# Antibody variants against a HigA family antidote protein

The target was a bacterial HigA family addiction module antidote protein, or possibly one domain of it: MTTEQLTSIHPGEILLEDFIKQLGVSQYRLCKDISVQPRRINQIVRGERSITAETALRLSRYFGTSDRSWLNLNSL

The starting binder was an antibody Fv: VH: QVQLVQSGAEVKKPGASVKVSCKAFGYNFTSGLMHWVRQAPGQGLEWVGWIFPLRDETRYAQKFQGRVTMTRDTSISTAYMELSRLRSDDTAVYYCARTSEYFFSRFESWGQGTMVTVSS VL: DIQMTQSPSSVSASVGDRVTIACQASQYISYRLNWYQQRPGKAPQLLIYKASNLHSGVPSRFSGSGSGTDFTLTINSLQPEDFATYYCQQHSELPITFGGGTKLEIK

A model of the two together, with the target as the first chain:
Amino acid sequence: MTTEQLTSIHPGEILLEDFIKQLGVSQYRLCKDISVQPRRINQIVRGERSITAETALRLSRYFGTSDRSWLNLNSL
Amino acid sequence: QVQLVQSGAEVKKPGASVKVSCKAFGYNFTSGLMHWVRQAPGQGLEWVGWIFPLRDETRYAQKFQGRVTMTRDTSISTAYMELSRLRSDDTAVYYCARTSEYFFSRFESWGQGTMVTVSS
Amino acid sequence: DIQMTQSPSSVSASVGDRVTIACQASQYISYRLNWYQQRPGKAPQLLIYKASNLHSGVPSRFSGSGSGTDFTLTINSLQPEDFATYYCQQHSELPITFGGGTKLEIK
């Protein structure tokens, strides 16, 4: 029960719902600002791609999250 | 312990401006969003906008576009909301509310509110 | 903009009662809904997030359910401290919008 609740959090869902939507930025603008290809972010949001260490660092610097936060979400 | 302490009540005449402050304690001020929400007497909650202190970016509800300015001073962990060309229907309690570092969708901590009264 | 409609606007109930408050979105928002409690003279406080998850420190007598457009907040075994106004809030798109509120009065 508790483990299933933790594993229901998807990094792409958090990126879309708690960051992109709340900031009202386009995925294109985000990608330009962090120098990541739009396809990569789109695939992460769709749950089709995991977040690499390099992408995690760029997201953390852009959103003010800890360096490891996005990588920890991958393992959930 | 996260705490948001707002400036005191204000009484203004129509046409004036008001600037409300919100000083943050107990967390990294640049993490998360600071939202502003108002509540007219006896009425519900109305979102005014947010500021992202890390990037000094803002978004305002269309109703307030052109009349509201949100700023921050990271050196003193303080957010500000300025509303200009005040009208009587701007009379409300104005709240600041923060999100967490991860969850920009929820207002996890709220200031005590600042009553702004606009009367002639 | 997404309009949030709450019902009833007010309800009176006794300590120990079960109370249900409804919230309806004008368009599909999936589970992107929060509930807040506002006691008289106080700021709102987060109660439920993502439609059904209790915020830290919230008593288990509170529960949330629903998805899509229709949501409910349920208080099992109403306590005197539950006298407050309850608001739903969508976070599916900007601008953030709230329901009109439901005032809960304890007899």
């Amino acid at each position: 029960m508790t483990t299933e609740q933790l594993t229901s959090i998807h990094p792409g869902e958090i990126l879309l719902e708690d960051f992109i939507k709340q900031l009202g930025v386009s995925q294109y603008r985000l990608c330009k600002d962090i120098s990541v290809q739009p396809r990569r972010i789109n695939q992460i949001v769709r749950g089709e791609r995991s977040i690499t260490a390099e992408t995690a660092l760029r997201l953390s610097r852009y959103f003010g999250t800890s360096d490891r936060s996005w990588l920890n979400l991958n393992s959930l | 312990q996260v705490q948001l302490v707002q400036s005191g009540a204000e009484v203004k005449k129509p046409g004036a401006s008001v600037k409300v402050s919100c000083k943050a304690f107990g967390y990294n001020f640049t993490s998360g969003l600071m939202h502003w929400v108002r509540q007219a007497p006896g009425q519900g909650l109305e979102w005014v906008g947010w500021i992202f202190p890390l990037r000094d970016e803002t978004r305002y509800a269309q109703k307030f576009q052109g009349r509201v300015t949100m700023t921050r001073d990271t050196s003193i962990s303080t957010a500000y909301m300025e509303l200009s060309r005040l009208r009587s229907d701007d009379t409300a309690v104005y709240y600041c509310a923060r999100t967490s570092e991860y969850f920009f969708s929820r207002f996890e901590s709220w200031g005590q509110g600042t009553m702004v009264t606009v009367s002639s | 903009d997404i309009q949030m409609t709450q019902s009833p606007s007010s309800v009176s109930a006794s300590v120990g009662d079960r109370v249900t408050i409804a919230c309806q979105a004008s368009q599909y928002i999936s589970y992107r809904l929060n509930w807040y409690q506002q006691r008289p003279g106080k700021a709102p406080q987060l109660l439920i997030y993502k439609a059904s998850n209790l915020h830290s420190g919230v008593p288990s007598r509170f529960s949330g359910s629903g998805s899509g457009t229709d949501f409910t907040l349920t208080i099992n075994s109403l306590q005197p401290e539950d006298f407050a106004t309850y608001y739903c809030q969508q976070h599916s798109e900007l601008p953030i919008t709230f329901g009109g509120g439901t005032k809960l009065e304890i007899k």

The site centred on a helical stretch of the target from Glu13 to Leu23, together with Tyr62, Phe63 and the loop after them. Heavy-chain Leu33, Trp50, Phe52 and Phe104 gathered around target Leu23, while CDR-H3 hydrogen-bonded to Asp18 and the light chain met Glu13, Glu17 and Gln22. Numbering is sequential along each chain.

All structures and outcomes here were computationally predicted, and none was tested experimentally.

## 1. Heavy-chain Arg59 to lysine

Lysine in place of heavy-chain Arg59 was expected to make little difference. Both side chains only grazed target Leu23 and Gly24 from CDR-H2, and the starting design remained the running best.

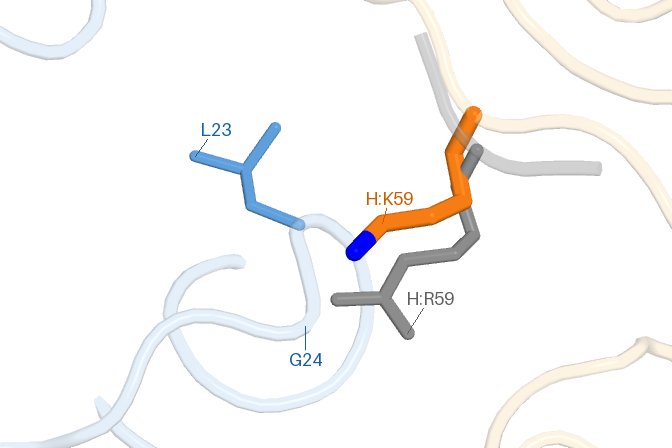
Heavy-chain Arg59 (gray) is swapped for lysine (orange), with target Leu23 and Gly24 in blue. Each close-up shows one of several predicted models, with close polar atoms joined by dashes; some don't hold up in repeat predictions, and the text doesn't count them.

## 2. Light-chain His91 to tyrosine

Tyrosine in place of light-chain His91 was expected neither to help nor to hurt, and was not kept. This CDR-L3 residue bonded to target Gln22 through its backbone, which tyrosine also did, probably explaining the tolerance.

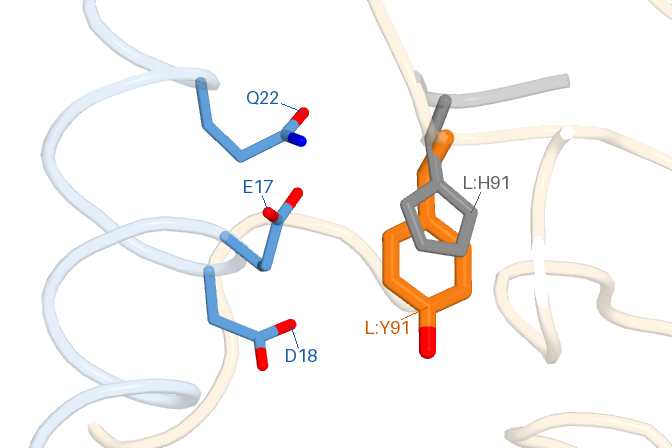
Tyrosine replaces light-chain His91, shown with target Glu17, Asp18 and Gln22.

## 3. Heavy-chain Phe103 to proline

No real change was expected from proline in place of heavy-chain Phe103, so phenylalanine stayed. Its packing on target Asp18 vanished and the pose shifted. New contacts from its CDR-H3 neighbours to target Ile14, Phe19 and Phe63 may have compensated.

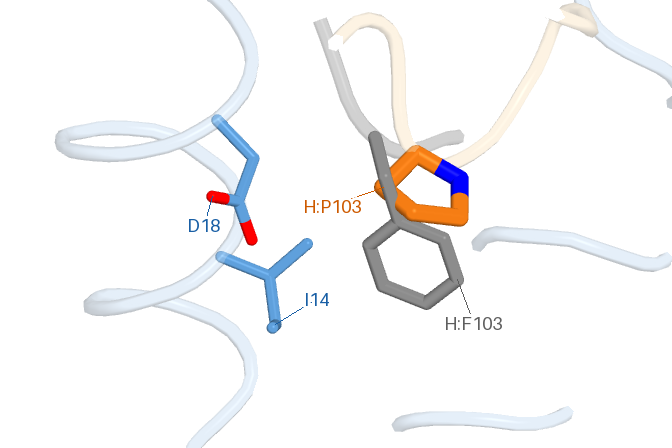
Proline replaces heavy-chain Phe103, shown with target Ile14 and Asp18.

## 4. Heavy-chain Arg55 to leucine

Leucine in place of heavy-chain Arg55, in CDR-H2, came out about even and was set aside. Arginine had formed a salt bridge with target Asp33 and leaned on Tyr62, whereas leucine lay against Phe63 and Gly64. The rearranged packing apparently offset the lost charge pair.

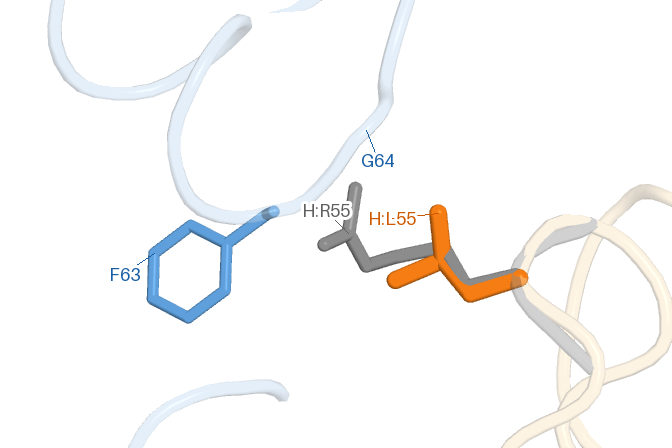
Leucine replaces heavy-chain Arg55 near target Phe63 and Gly64, with the old binder laid onto the new pose.

## 5. Heavy-chain Ser105 to arginine

Arginine in place of heavy-chain Ser105 was expected to hurt and was dropped. This CDR-H3 serine had hydrogen-bonded to target Asp18 through both backbone and hydroxyl while resting against Gln22. The mutant could not be placed reliably; perhaps arginine was too long, despite its complementary charge.

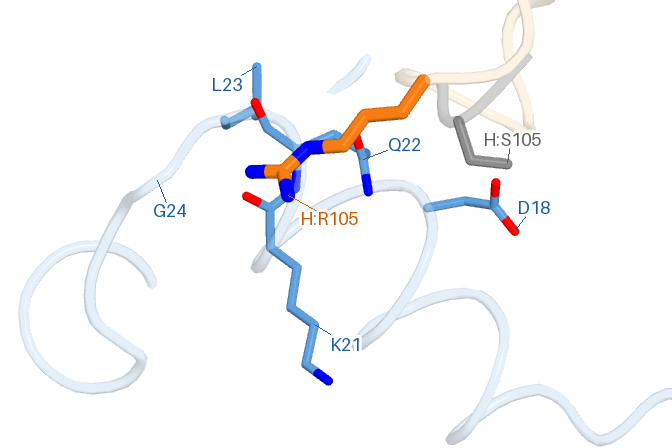
Arginine replaces heavy-chain Ser105 near target Asp18, Lys21 and Gln22, with the mutant laid onto the earlier pose.

## 6. Heavy-chain Glu57 to aspartate

Aspartate in place of heavy-chain Glu57 looked neutral and was not adopted. Neither acid made lasting contact with the target from this CDR-H2 position.

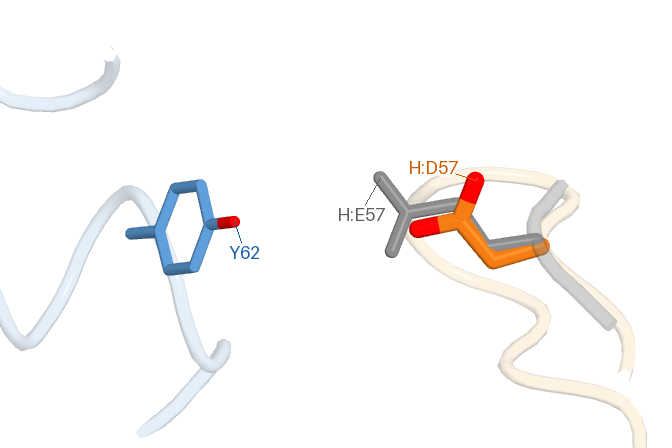
Aspartate replaces heavy-chain Glu57, shown with target Tyr62.

## 7. Heavy-chain Leu54 to histidine

Histidine in place of heavy-chain Leu54 was expected to help, and this mutant became the running best. Leucine had simply rested on target Phe63. Histidine kept that contact, added Gly64, and hydrogen-bonded to the backbone of Arg61, Tyr62 and Gly64. Helix ends often leave carbonyls exposed, which may explain why a polar ring suited this part of CDR-H2.

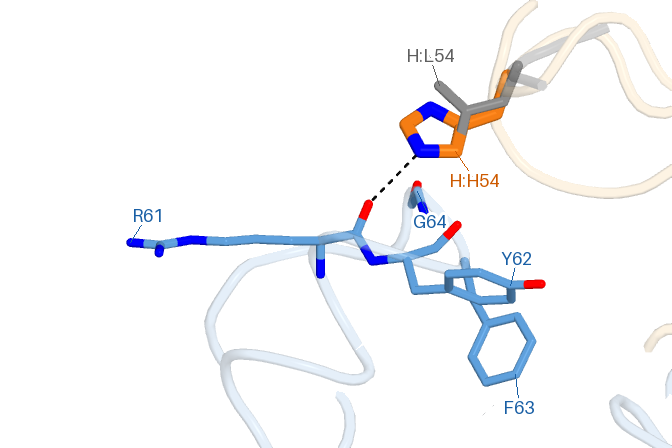
Histidine replaces heavy-chain Leu54, shown with target Arg61 through Gly64.

## 8. Light-chain Lys50 to isoleucine

Putting isoleucine in place of light-chain Lys50 was expected to hurt, so lysine stayed. The swap traded a CDR-L2 salt bridge to target Glu13 for packing on Ile9, and some heavy-chain contacts also disappeared. A positive charge seemed better suited to this acidic face.

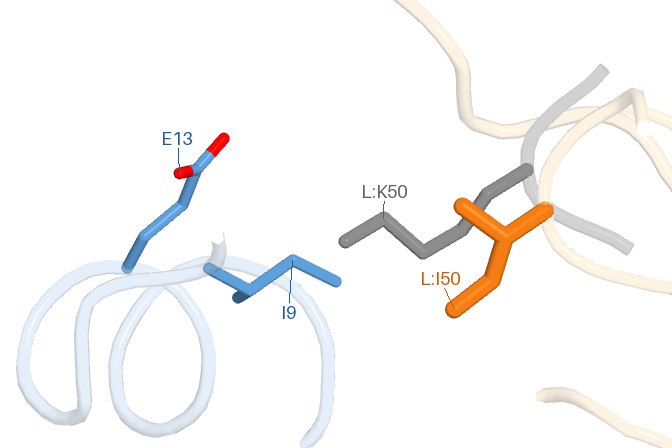
Isoleucine replaces light-chain Lys50, shown with target Ile9 and Glu13.

## 9. Heavy-chain His54 to asparagine

With asparagine in place of heavy-chain His54, the prediction hardly moved, and histidine was retained. Asparagine bonded only to the backbone of target Gly64, but heavy-chain Arg55 picked up that of Tyr62. Another compact hydrogen-bond donor could apparently serve here.

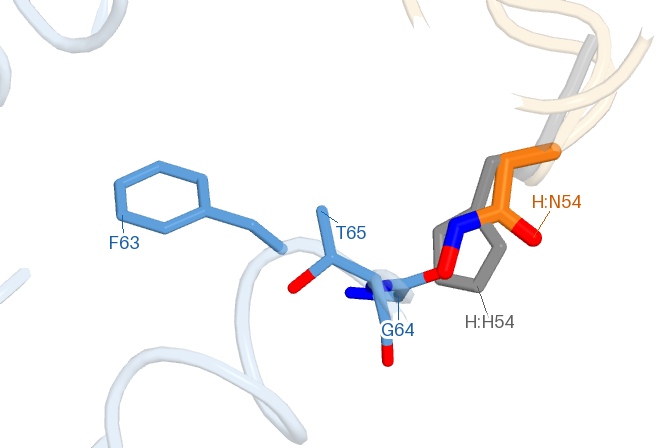
Asparagine replaces heavy-chain His54 near target Phe63, Gly64 and Thr65, with the old binder laid onto the new pose.

## 10. Heavy-chain His54 to arginine

Arginine in place of heavy-chain His54, a swap expected to hurt, was rejected. It lay against target Arg61, Phe63 and Gly64 but kept only the backbone bond to Arg61. Its length, or its charge beside another arginine, may have counted against it.

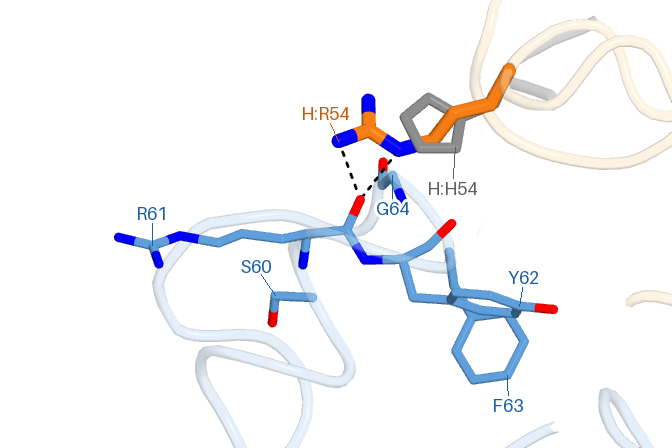
Arginine replaces heavy-chain His54, shown with target Ser60 through Gly64.

## 11. Heavy-chain Phe52 to tyrosine

Tyrosine in place of heavy-chain Phe52, in CDR-H2, was expected to hurt and went no further. It preserved the packing on target Leu23 and Phe63 and even added a bond to the Phe63 backbone. The contacts did not explain the result, though burying a hydroxyl can be costly.

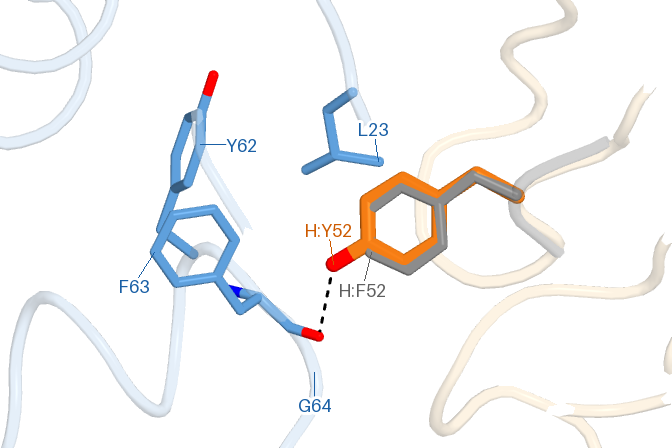
Tyrosine replaces heavy-chain Phe52, shown with target Leu23 and Phe63.

## 12. Heavy-chain Leu33 to arginine

In CDR-H1, arginine in place of heavy-chain Leu33 was expected to hurt, so leucine remained. Arginine still touched target Leu23 and bonded to the Phe63 backbone, but the pose shifted and heavy-chain Trp50 lost its bond to target Gln22. The hydrophobic cluster probably accommodated a long, charged residue poorly.

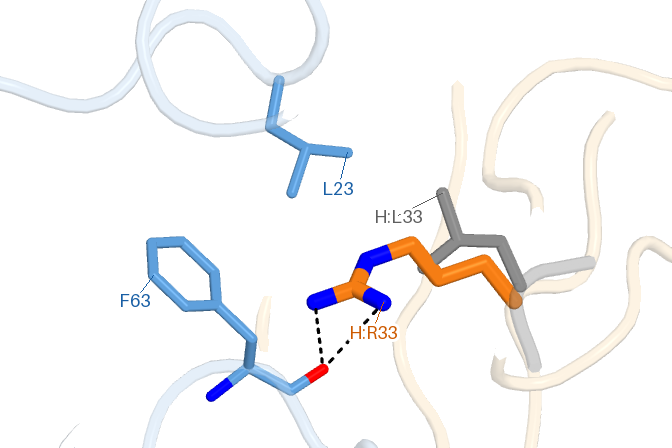
Arginine replaces heavy-chain Leu33 near target Leu23 and Phe63, with the old binder laid onto the new pose.

## 13. Heavy-chain Phe52 to asparagine

Asparagine in place of heavy-chain Phe52 was expected to hurt badly and was discarded. No dependable pose emerged. A small amide presumably could not cover target Leu23 and Phe63 as the ring had.

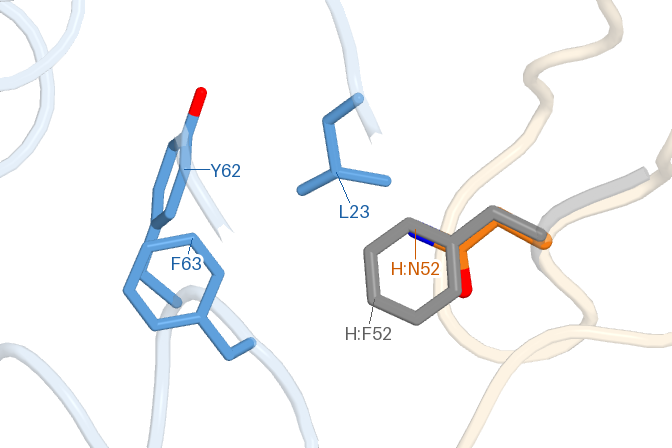
Asparagine replaces heavy-chain Phe52, shown with target Leu23, Tyr62 and Phe63.

## 14. Heavy-chain Phe104 to glycine

Glycine in place of heavy-chain Phe104 was expected to hurt, leaving the running best unchanged. The phenylalanine had nestled against target Asp18, Phe19, Gln22 and Leu23; glycine merely brushed Gln22, and the binder shifted. Lost packing and a floppier CDR-H3 could both have contributed.

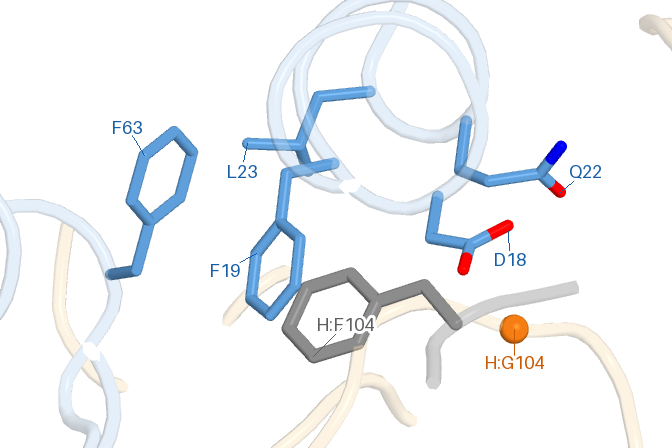
Glycine replaces heavy-chain Phe104, shown with target Asp18, Phe19, Gln22, Leu23 and Phe63.

## 15. Heavy-chain Phe52 to isoleucine

Isoleucine in place of heavy-chain Phe52 was expected to hurt severely and was not kept. Its pose was too uncertain to interpret. Taken with tyrosine and asparagine, this suggested that target Leu23 and Phe63 favored a flat, nonpolar ring, and that hydrophobicity alone was insufficient.

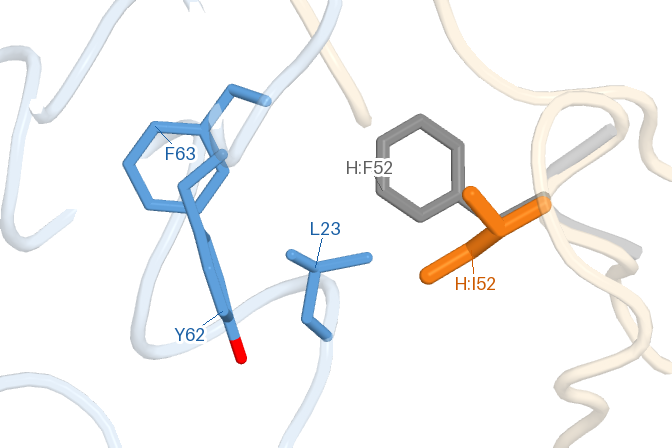
Isoleucine replaces heavy-chain Phe52 near target Leu23, Tyr62 and Phe63, with the mutant laid onto the earlier pose.

## 16. Heavy-chain Arg59 to tyrosine

Tyrosine in place of heavy-chain Arg59 was expected to help, and it joined His54 in the running best. Arginine had skimmed target Leu23 and Gly24, and tyrosine only skimmed Leu23, so the contacts left the gain unexplained.

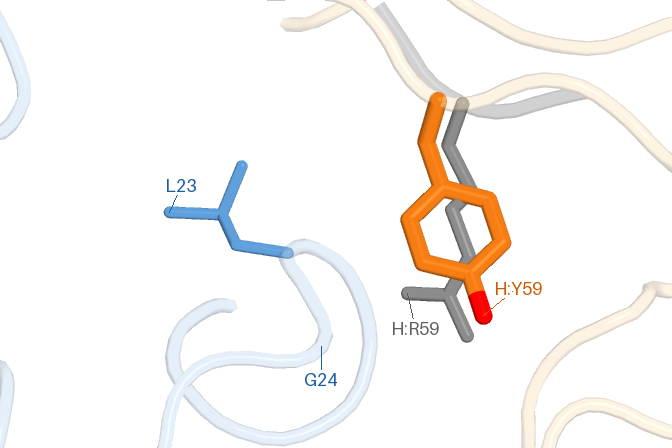
Tyrosine replaces heavy-chain Arg59, shown with target Leu23 and Gly24.

## 17. Heavy-chain Phe103 to serine

Serine in place of heavy-chain Phe103 was expected to help and was carried forward. In the running best, phenylalanine had lain against target Ile9 and Asp18; serine gave up Ile9 but hydrogen-bonded to Asp18. Heavy-chain Phe104 gained target Phe63 and heavy-chain Arg55 regained its salt bridge, although bonds to target Gly64 and Ser69 were lost. Since proline had been neutral, albeit in an earlier background, the hydroxyl probably mattered more than removing the ring.

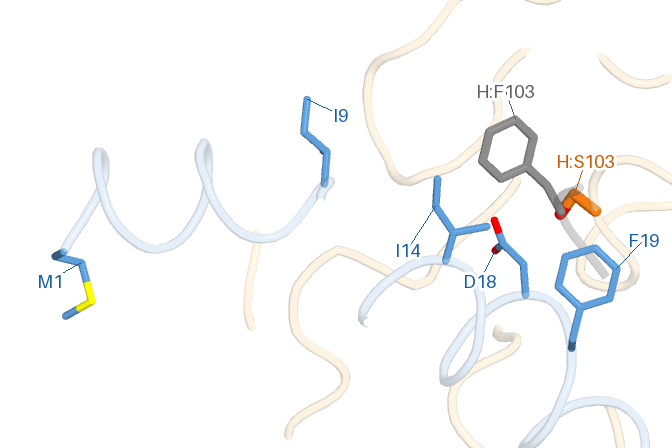
Serine replaces heavy-chain Phe103, shown with target Ile9, Ile14, Asp18 and Phe19.

## The overall best and what the target favored

The best design carried heavy-chain His54, Tyr59 and Ser103 and was predicted to be far better than the start: VH: QVQLVQSGAEVKKPGASVKVSCKAFGYNFTSGLMHWVRQAPGQGLEWVGWIFPHRDETYYAQKFQGRVTMTRDTSISTAYMELSRLRSDDTAVYYCARTSEYSFSRFESWGQGTMVTVSS VL: DIQMTQSPSSVSASVGDRVTIACQASQYISYRLNWYQQRPGKAPQLLIYKASNLHSGVPSRFSGSGSGTDFTLTINSLQPEDFATYYCQQHSELPITFGGGTKLEIK

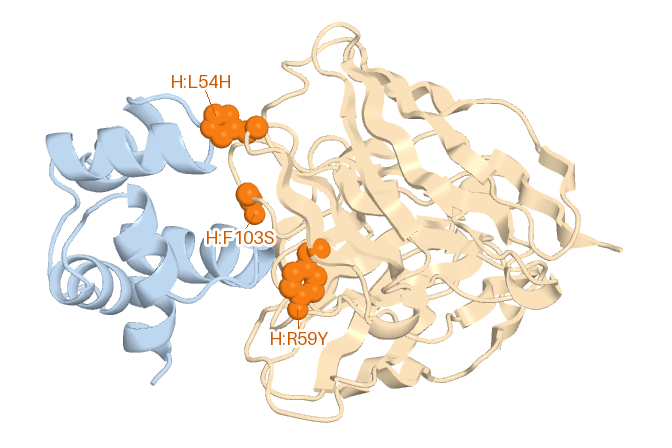
The final complex shows the target in pale blue and the binder in pale orange, with side chains that differ from the start as orange spheres.

The predictions favored a nonpolar cover over target Phe19, Leu23 and Phe63, built from heavy-chain Leu33, Trp50, Phe52 and Phe104, with phenylalanine at 52 especially hard to replace. Around it they favored compact hydrogen-bond donors: histidine or asparagine at heavy-chain 54 for the target backbone around Gly64, and serines at heavy-chain 103 and 105 for target Asp18. Positive charges met the target's acids, with light-chain Arg32 on Glu17, light-chain Lys50 on Glu13 or finally Asp18, and the more replaceable heavy-chain Arg55 on Asp33. Tyrosine was preferred at heavy-chain 59 for reasons that remained unclear.

The predictions argued against arginine at heavy-chain 33, 54 or 105, against removing the rings at heavy-chain 52 or 104, and against trading light-chain Lys50 for a hydrophobic residue. Even a hydroxyl added to heavy-chain Phe52 was disfavored, despite the hydrogen bond it brought.